# Fitting a Minibinder to a CBS Domain Protein

A surface that mixes oily and charged side chains poses a chemical problem. A binder has to cover the nonpolar groups without crowding them, and any charge it takes out of water needs a partner in return. The target here, a CBS domain-containing protein from Calditrichota, presented such a surface, and the binder was a helical miniprotein of 66 residues.

Target sequence: MDSEKLRAPIHSLNPPTPICVNQEEKLKEVIKTMKDHHIGCVCVVDGQNKLQGIFSERDVLTRVVNKKLDTENTPVKEVMTPDPEYLFYDDEIAFALNRMHVGGFRHIPLLDLEGKPRGIISIKDIISYLIKHLKQTN

Starting binder: SSSEMSKRKFTSKEINEVLDYVQNNLDKLSDKQLFRIRMLLAGAKIRHGRVTSKVLYEILKTLGMV

The predicted pose of the binder on its target:
């Protein structure tokens, strides 16, 4: 497992299709969606399905619960991470490692060329990939 | 964390068992543990192409097992 394996495209990680929510959707409904689907992060999109932000379980804790926001009347765009770091679906795995290392991000959305979410990768997906390619056969 | 433990040589079987533990428990690890383990594994891949005994010790330390 050398640097050549890190030049493989990100889709070799089998990133799941992200759950997307509209940026005007109220926090109560967004949090319910995350809970019902057992997911730690959603992509926040506009009316044309273009990525506007990400919203995570960490954001629920730090920006909603700890701030005691009115979840029924506050749209997710007010507490999301706007303009998130992203990659394209066909970018190399090495770019994801670099972005997560430098930025400390838990999740990176993967976009098509129209700016629409096609996938999302997490730090756990990267760890699983590294383990798979570092396990010893001896 | 003992300096004696940091010098231990781990077998391939022991290394794989720790890696399997990490894989099977990813949802139970804290953010700090996840970021540290990712850094250690990425470094191992880039610098050595394998998990060394030193890297494994650091993973065990991160897991609270040493």
């Amino acid at each position: 497992m050398d640097s050549e394996k890190l030049r493989a495209p990100i889709h070799s990680l089998n990133p799941p299709t992200p759950i997307c929510v509209n940026q005007e959707e109220k926090l109560k409904e967004v949090i319910k969606t995350m809970k019902d689907h057992h997911i730690g992060c959603v992509c926040v999109v506009d009316g044309q399905n273009k990525l506007q932000g990400i919203f995570s379980e960490r954001d629920v804790l730090t920006r909603v619960v700890n701030k005691k926001l009115d979840t029924e009347n506050t749209p997710v765009k007010e507490v999301m991470t706007p303009d998130p770091e992203y990659l394209f679906y066909d970018d190399e795995i090495a770019f994801a490692l670099n972005r997560m290392h430098v930025g400390g991000f838990r999740h990176i959305p993967l976009l098509d060329l129209e700016g629409k979410p096609r996938g999302i990768i997490s730090i756990k997906d990267i760890i699983s990939y590294l383990i798979k390619h570092l396990k010893q056969t001896n | 964390s003992s300096s004696e433990m940091s010098k231990r040589k781990f077998t391939s079987k022991e290394i794989n068992e720790v890696l399997d533990y990490v894989q099977n428990n990813l949802d139970k690890l804290s953010d700090k543990q996840l970021f540290r383990i990712r850094m250690l594994l990425a470094g191992a891949k880039i610098r050595h192409g394998r998990v060394t005994s030193k890297v494994l010790y650091e993973i065990l330390k991160t897991l609270g097992m040493v």

All structures and binding outcomes below were computed, and none came from an experiment.

In the starting model, the binder's second and third helices lay against the target's I123, I127, L130, I131 and L134. Around these stood the target's charged R58, R106, K124 and K135. Each variant was built from, and compared with, the best design so far, called the reference. Mutations always refer to the binder.

## A44W

With A44W in place, the binder was predicted to underperform the reference. A44, in the third helix, had only grazed target L134, and tryptophan found no lasting contact. Neighbouring K45 lost its packing on target L130 and L134, suggesting that the large ring disturbed the local fit. The mutation was dropped.

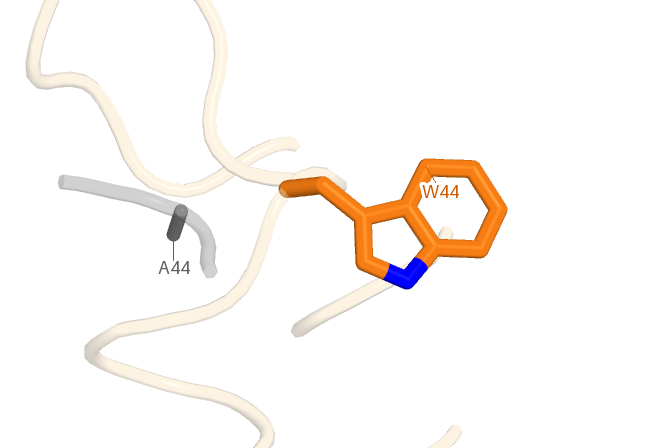
A44W, with the old binder laid onto the new pose, the old side chain gray and the new one orange; target residues, blue in these close-ups, are too distant to appear. Only one of the repeated predictions is pictured each time, with dashes for its possible hydrogen bonds; a bond that most other predictions lack is treated as absent in the text.

## K13E

K13E was probably a wash for predicted binding. Lysine and glutamate alike merely brushed target N138 from the second helix, so the charge reversal had little to act on. A salt bridge appeared between binder K45 and target D2 without evident benefit, and the reference stood.

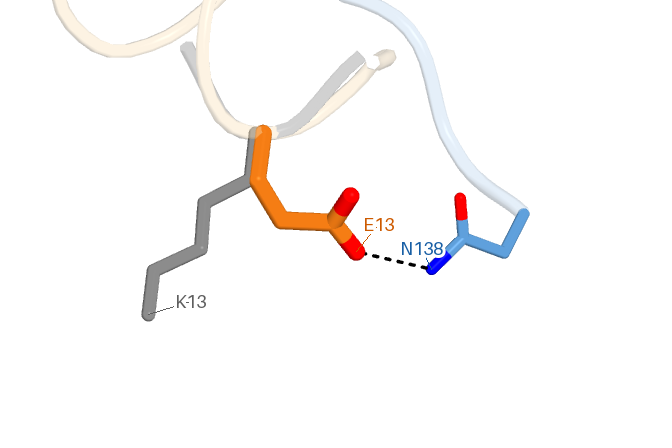
K13E beside target N138.

## L34Y

Against the reference, L34Y was predicted to make a far poorer binder. L34, in the third helix, had nestled against target I123, K124 and I127. With tyrosine, no reliable complex could be modelled. Its rigid, hydroxyl-tipped ring was plausibly too large for the space, and leucine stayed.

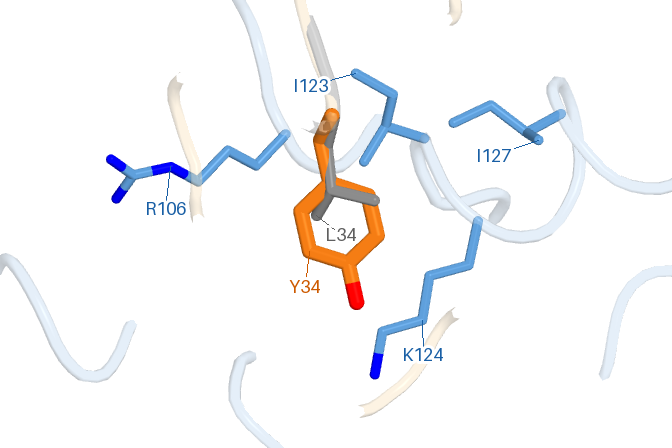
L34Y with target R106, I123, K124 and I127.

## A42V

For A42V, the computed verdict was steady binding. Alanine in the third helix had just reached target L97 and L130, whereas valine rested against L97. There seemed to be room for a little more hydrocarbon but no reward for it, so A42 was retained.

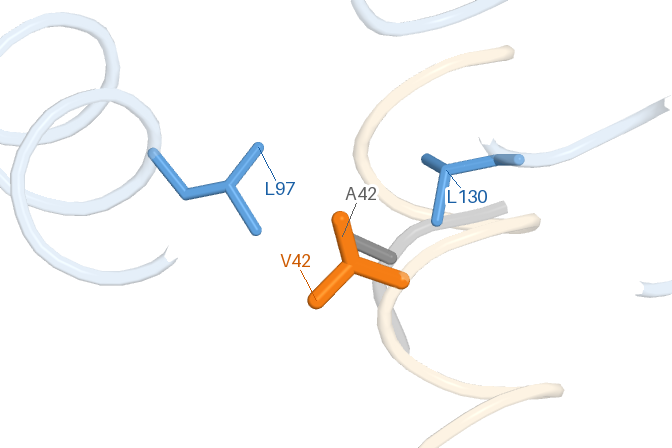
A42V near target L97 and L130.

## Q23D and R50H

The variant with Q23D and R50H tied with the reference on predicted affinity. In the second helix, aspartate preserved glutamine's hydrogen bond to target S128 and added packing on I131. Loop position 50 only skimmed target L134 and Q136 with either residue, while binder V51 lost its backbone hydrogen bond to Q136. Neither mutation was kept.

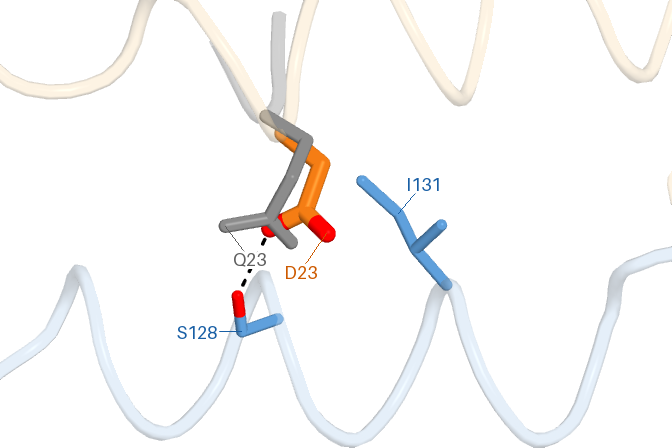
Q23D with target S128 and I131.

## Q23E, K45L and L56N

With Q23E, K45L and L56N in place, the binder was expected to outbind the reference. K45, in the third helix, had lain against target D2, K5, L130 and L134; leucine instead met L6 and L134. Glutamate at 23 traded the hydrogen bond to target S128 for packing on I131. Position 56, in the fourth helix, had no stable target contact before or after.

Replacing a charge among leucines with another leucine was a plausible source of the gain, although no variant isolated it. All three mutations entered the new reference.

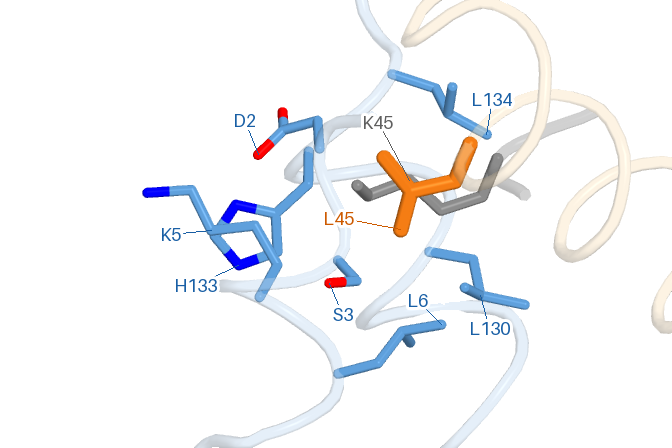
K45L among target D2, K5, L6, L130 and L134.

## D27Y and V51S

D27Y with V51S brought a probable, and severe, impairment of modelled binding. D27, in the second helix, had formed a salt bridge with target K124, and V51 had covered L134 while hydrogen-bonding to Q136 through its backbone. Tyrosine removed the charge and serine the nonpolar cover. No dependable pose emerged to show which mattered more, and both were discarded.

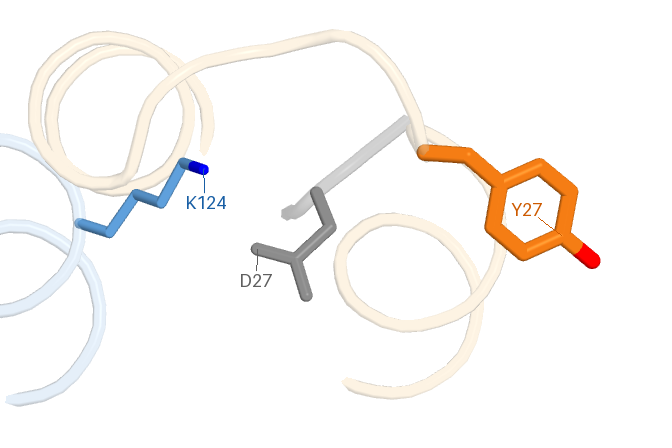
D27Y near target K124, with the variant laid onto the earlier design's pose.

## E23Y and D31S

E23Y and D31S together were predicted to leave binding about unchanged. Tyrosine at 23 leaned on target S128 instead of I131. In the third helix, serine at 31 replaced a salt bridge to target R106 with a hydrogen bond, and binder F35 gained contact with that arginine. A neutral polar partner may have sufficed for R106, but the reference was not replaced.

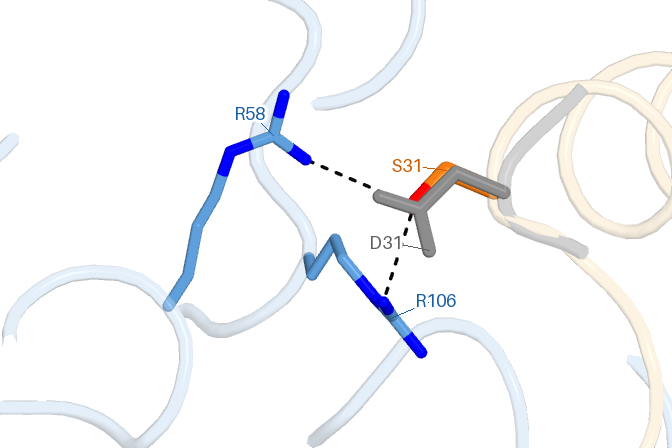
D31S with target R58 and R106.

## E23Y, L34E and M39L

For E23Y, L34E and M39L together, the computed verdict was much worse binding. No convincing pose was found. Glutamate put a charge where L34 had covered target I123 and I127, while E23 had touched I131 and M39, in the third helix, had lacked a regular partner. Burying that charge may have been costly in this combination, but the cause could not be assigned. The variant was set aside.

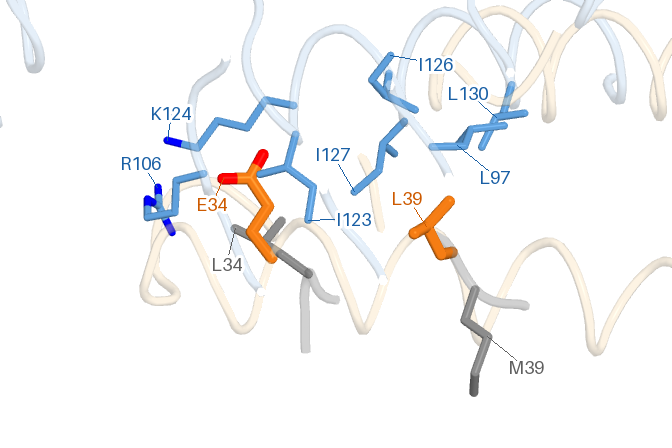
L34E and M39L near target L97, R106, I123 and I127, with the variant laid onto the earlier design's pose.

## L34F and M39R

The variant with L34F and M39R lost to the reference on predicted affinity. Phenylalanine kept leucine's contacts with target I123 and I127 and reached R106, but binder D31 no longer packed on R106, nor F35 on I123. Arginine at 39 found no consistent partner. As with tyrosine, a ring at 34 may have crowded the site, though M39R could have contributed. Neither was adopted.

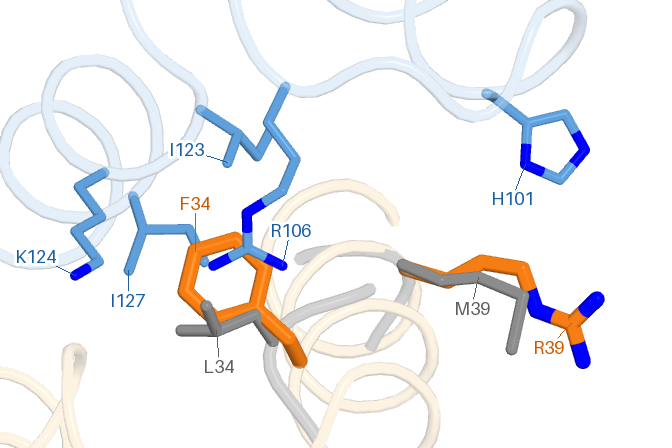
L34F and M39R with target H101, R106, I123 and I127.

## V22I, L45H and R47T

With V22I, L45H and R47T in place, the binder appeared in the model to underperform the reference. Isoleucine at 22, in the second helix, touched target I131 just as valine had. Histidine at 45 met target K5, L6 and L130 but gave up L134, and threonine at 47 lost a glancing contact with M1. A polar ring among leucines was a reasonable suspect, though an unproven one. The reference remained.

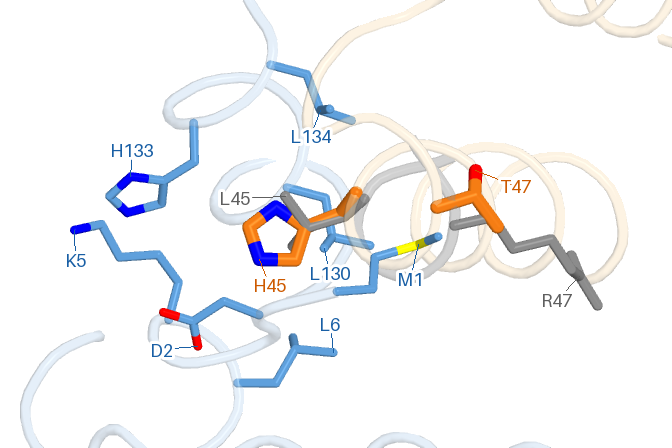
L45H and R47T near target M1, K5, L6, L130 and L134.

## L19K

L19K was a probable major setback for predicted binding. From the second helix, leucine had packed against target I131, L134 and K135. Lysine offered only a hydrogen bond to the backbone of L134, and binder S12 and N16 lost contacts with the target's K135–Q136 stretch. The new bond apparently could not repay the lost nonpolar packing, and a positive charge near K135 may have added to the cost. L19 stayed.

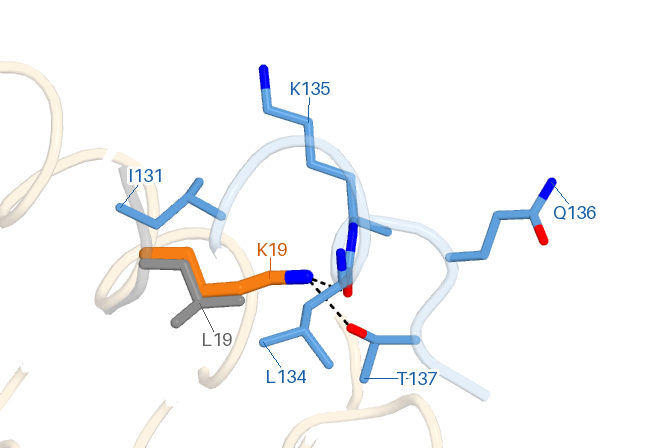
L19K with target I131, L134, K135 and Q136.

## E23N and M39E

Against the reference, E23N with M39E was predicted to make a better binder. Asparagine restored the hydrogen bond to target S128 while keeping contact with I131. Glutamate at 39, like methionine, had no persistent target contact, and binder V51 lost its backbone bond to Q136.

Aspartate had made the same contacts at 23 in a variant that only tied, so these contacts did not fully explain the gain. Both mutations were carried into the new reference.

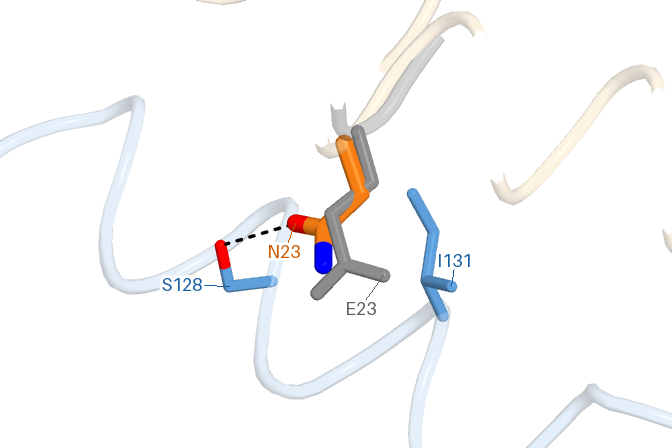
E23N with target S128 and I131.

## R38L

For R38L, the computed verdict was improved binding. Arginine, midway along the third helix, had lain among target L97, H101, I123 and I127 and hydrogen-bonded to H101. Leucine gave up that bond, kept the packing and added I126. In such oily surroundings, taking a charge out of water had probably cost more than the hydrogen bond returned. This single mutation defined the new reference.

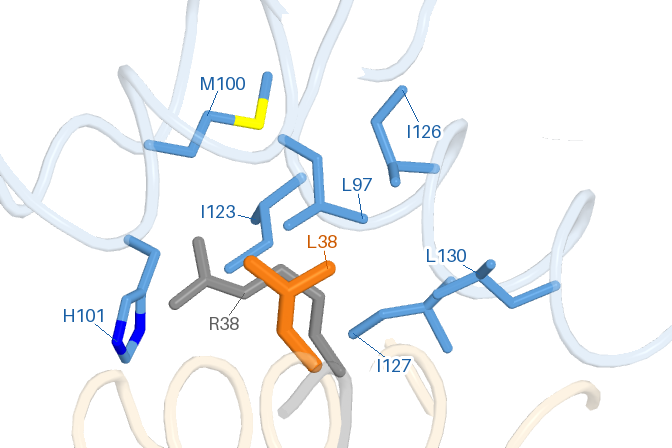
R38L among target L97, H101, I123, I126 and I127.

## F35L, L38S and L41V

The variant with F35L, L38S and L41V lost heavily to the reference on predicted affinity, and yielded no trustworthy pose. F35 had spanned target M100, G104, F105, R106 and I123, L38 had filled the patch beside it, and L41 had covered L130, I131 and L134. Shrinking all three probably hollowed out the binding face of the third helix, although their shares could not be separated. None was kept.

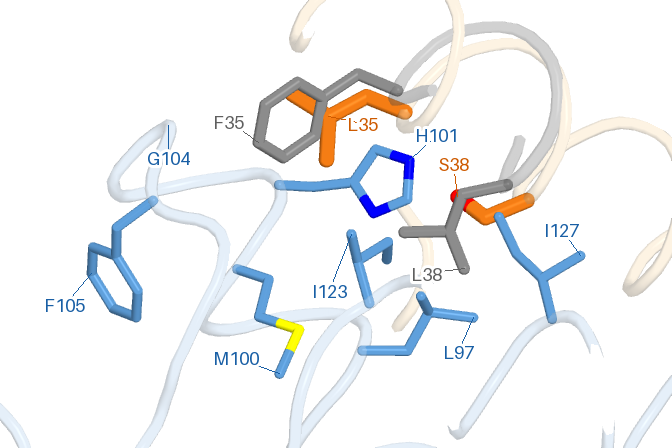
L38S and F35L with target L97, M100, H101, F105, I123 and I127.

## N16D, L34E and L45I

With N16D, L34E and L45I in place, the binder was expected to match the reference. Aspartate at 16, in the second helix, still touched target K135 but lost Q136. Isoleucine at 45 kept target L6 and L134 and added D2 and L130.

Glutamate at 34 lost target K124 and I127, kept I123 and formed a salt bridge with R106. That pairing may have offset the lost packing, so the earlier collapse could not be blamed on L34E alone. The reference stood.

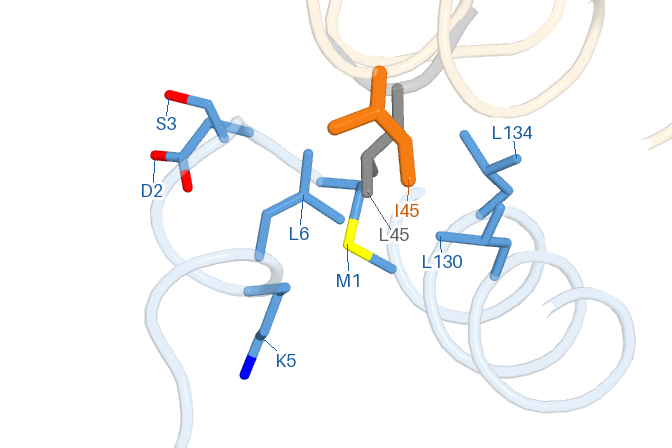
L45I with target D2, L6, L130 and L134.

## A42F

A42F was a probable sharp impairment of modelled binding. Alanine had sat against target L97, but phenylalanine held no stable contact and the binder shifted. Binder S12 and N16 lost packing on target Q136, and N23 on S128, which new backbone hydrogen bonds from R50 did not make up for. A space that accepted valine seemed too tight for a ring, and alanine was retained.

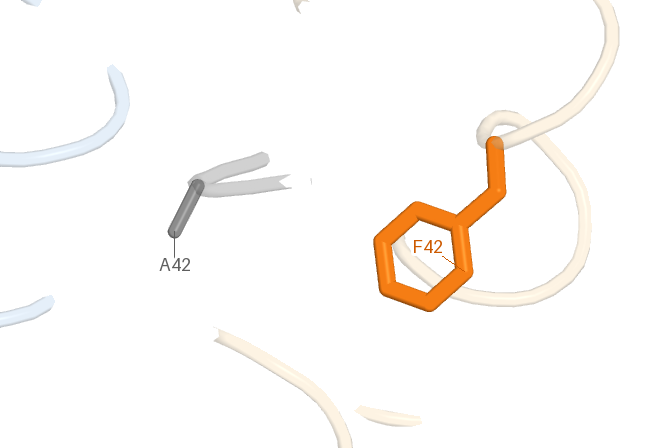
A42F, with the old binder laid onto the new pose and no target residue close enough to draw.

## I37V

I37V was predicted to leave the binder essentially unchanged. Both side chains reached target I127 from the third helix, so isoleucine's extra carbon seemed dispensable. With nothing gained, I37 stayed.

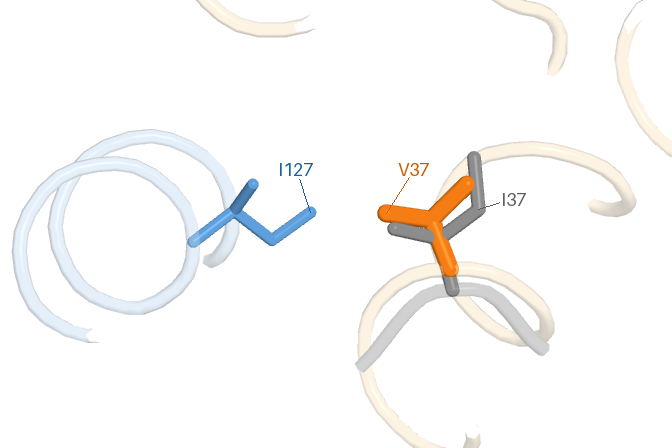
I37V against target I127.

## D20G, N23S and L38F

For D20G, N23S and L38F together, the computed verdict was far worse binding, with no credible pose. Glycine removed a salt bridge to target K135 and may have destabilized the second helix. Serine shortened the side chain that had reached target S128 and I131, and phenylalanine may have overfilled the space around L97, I123 and I126. Any of these could have been responsible, and all were dropped.

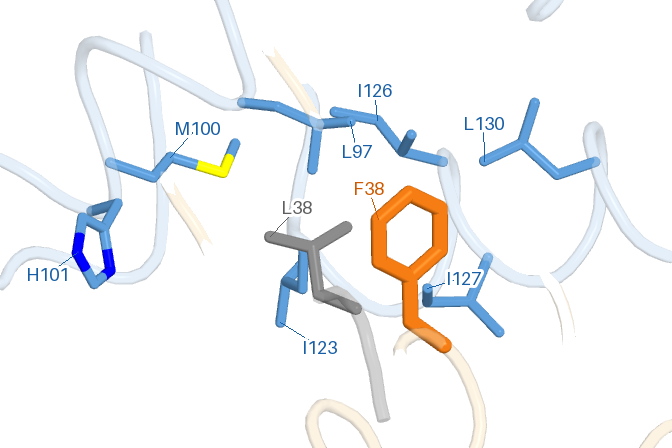
L38F among target L97, H101, I123, I126 and I127.

## What the target wanted

The best design was the reference established by R38L. It differed from the start by Q23N, R38L, M39E, K45L and L56N, had a confidently modelled interface, and was predicted to bind far better.

Final binder: SSSEMSKRKFTSKEINEVLDYVNNNLDKLSDKQLFRILELLAGALIRHGRVTSKVNYEILKTLGMV

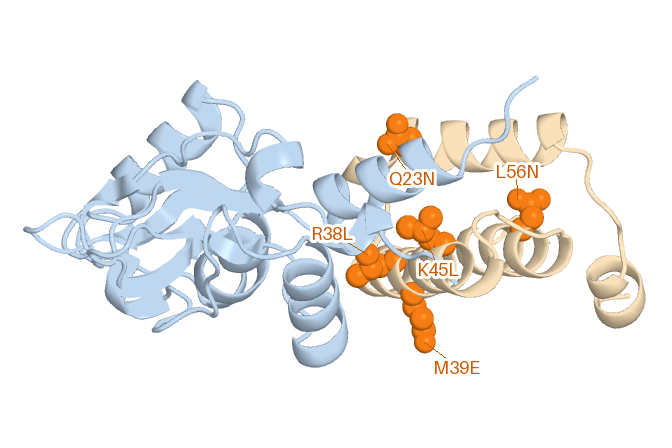
The final complex, with the target pale blue, the binder pale orange and side chains that differ from the start as orange spheres.

The predictions favored a nonpolar binder face built mostly from medium-sized aliphatic side chains. The clearest cases were L38, against target L97, I123, I126 and I127, and L19, against target I131 and L134. Leucine outperformed a positively charged residue at both. Binder L34, F35 and L41 completed this core, and leucine or isoleucine at 45 suited target L6 and L134, although the evidence for 35, 41 and 45 came only from combined mutations.

At the rim, the favored design placed polar groups by matching partners: binder D20 with target K135, D31 with R58 and R106, N23 with S128, and S12 and N16 with Q136. Positions 23 and 31 accepted substitutes, and even 34 accepted glutamate in a variant where it paired with R106.

The predictions argued against aromatic rings at binder positions 34, 42 and 44, against shrinking several core residues at once, and against unpaired charges on the target's oily patches. They favored keeping 42 and 44 small and filling the core with hydrocarbon of the right size.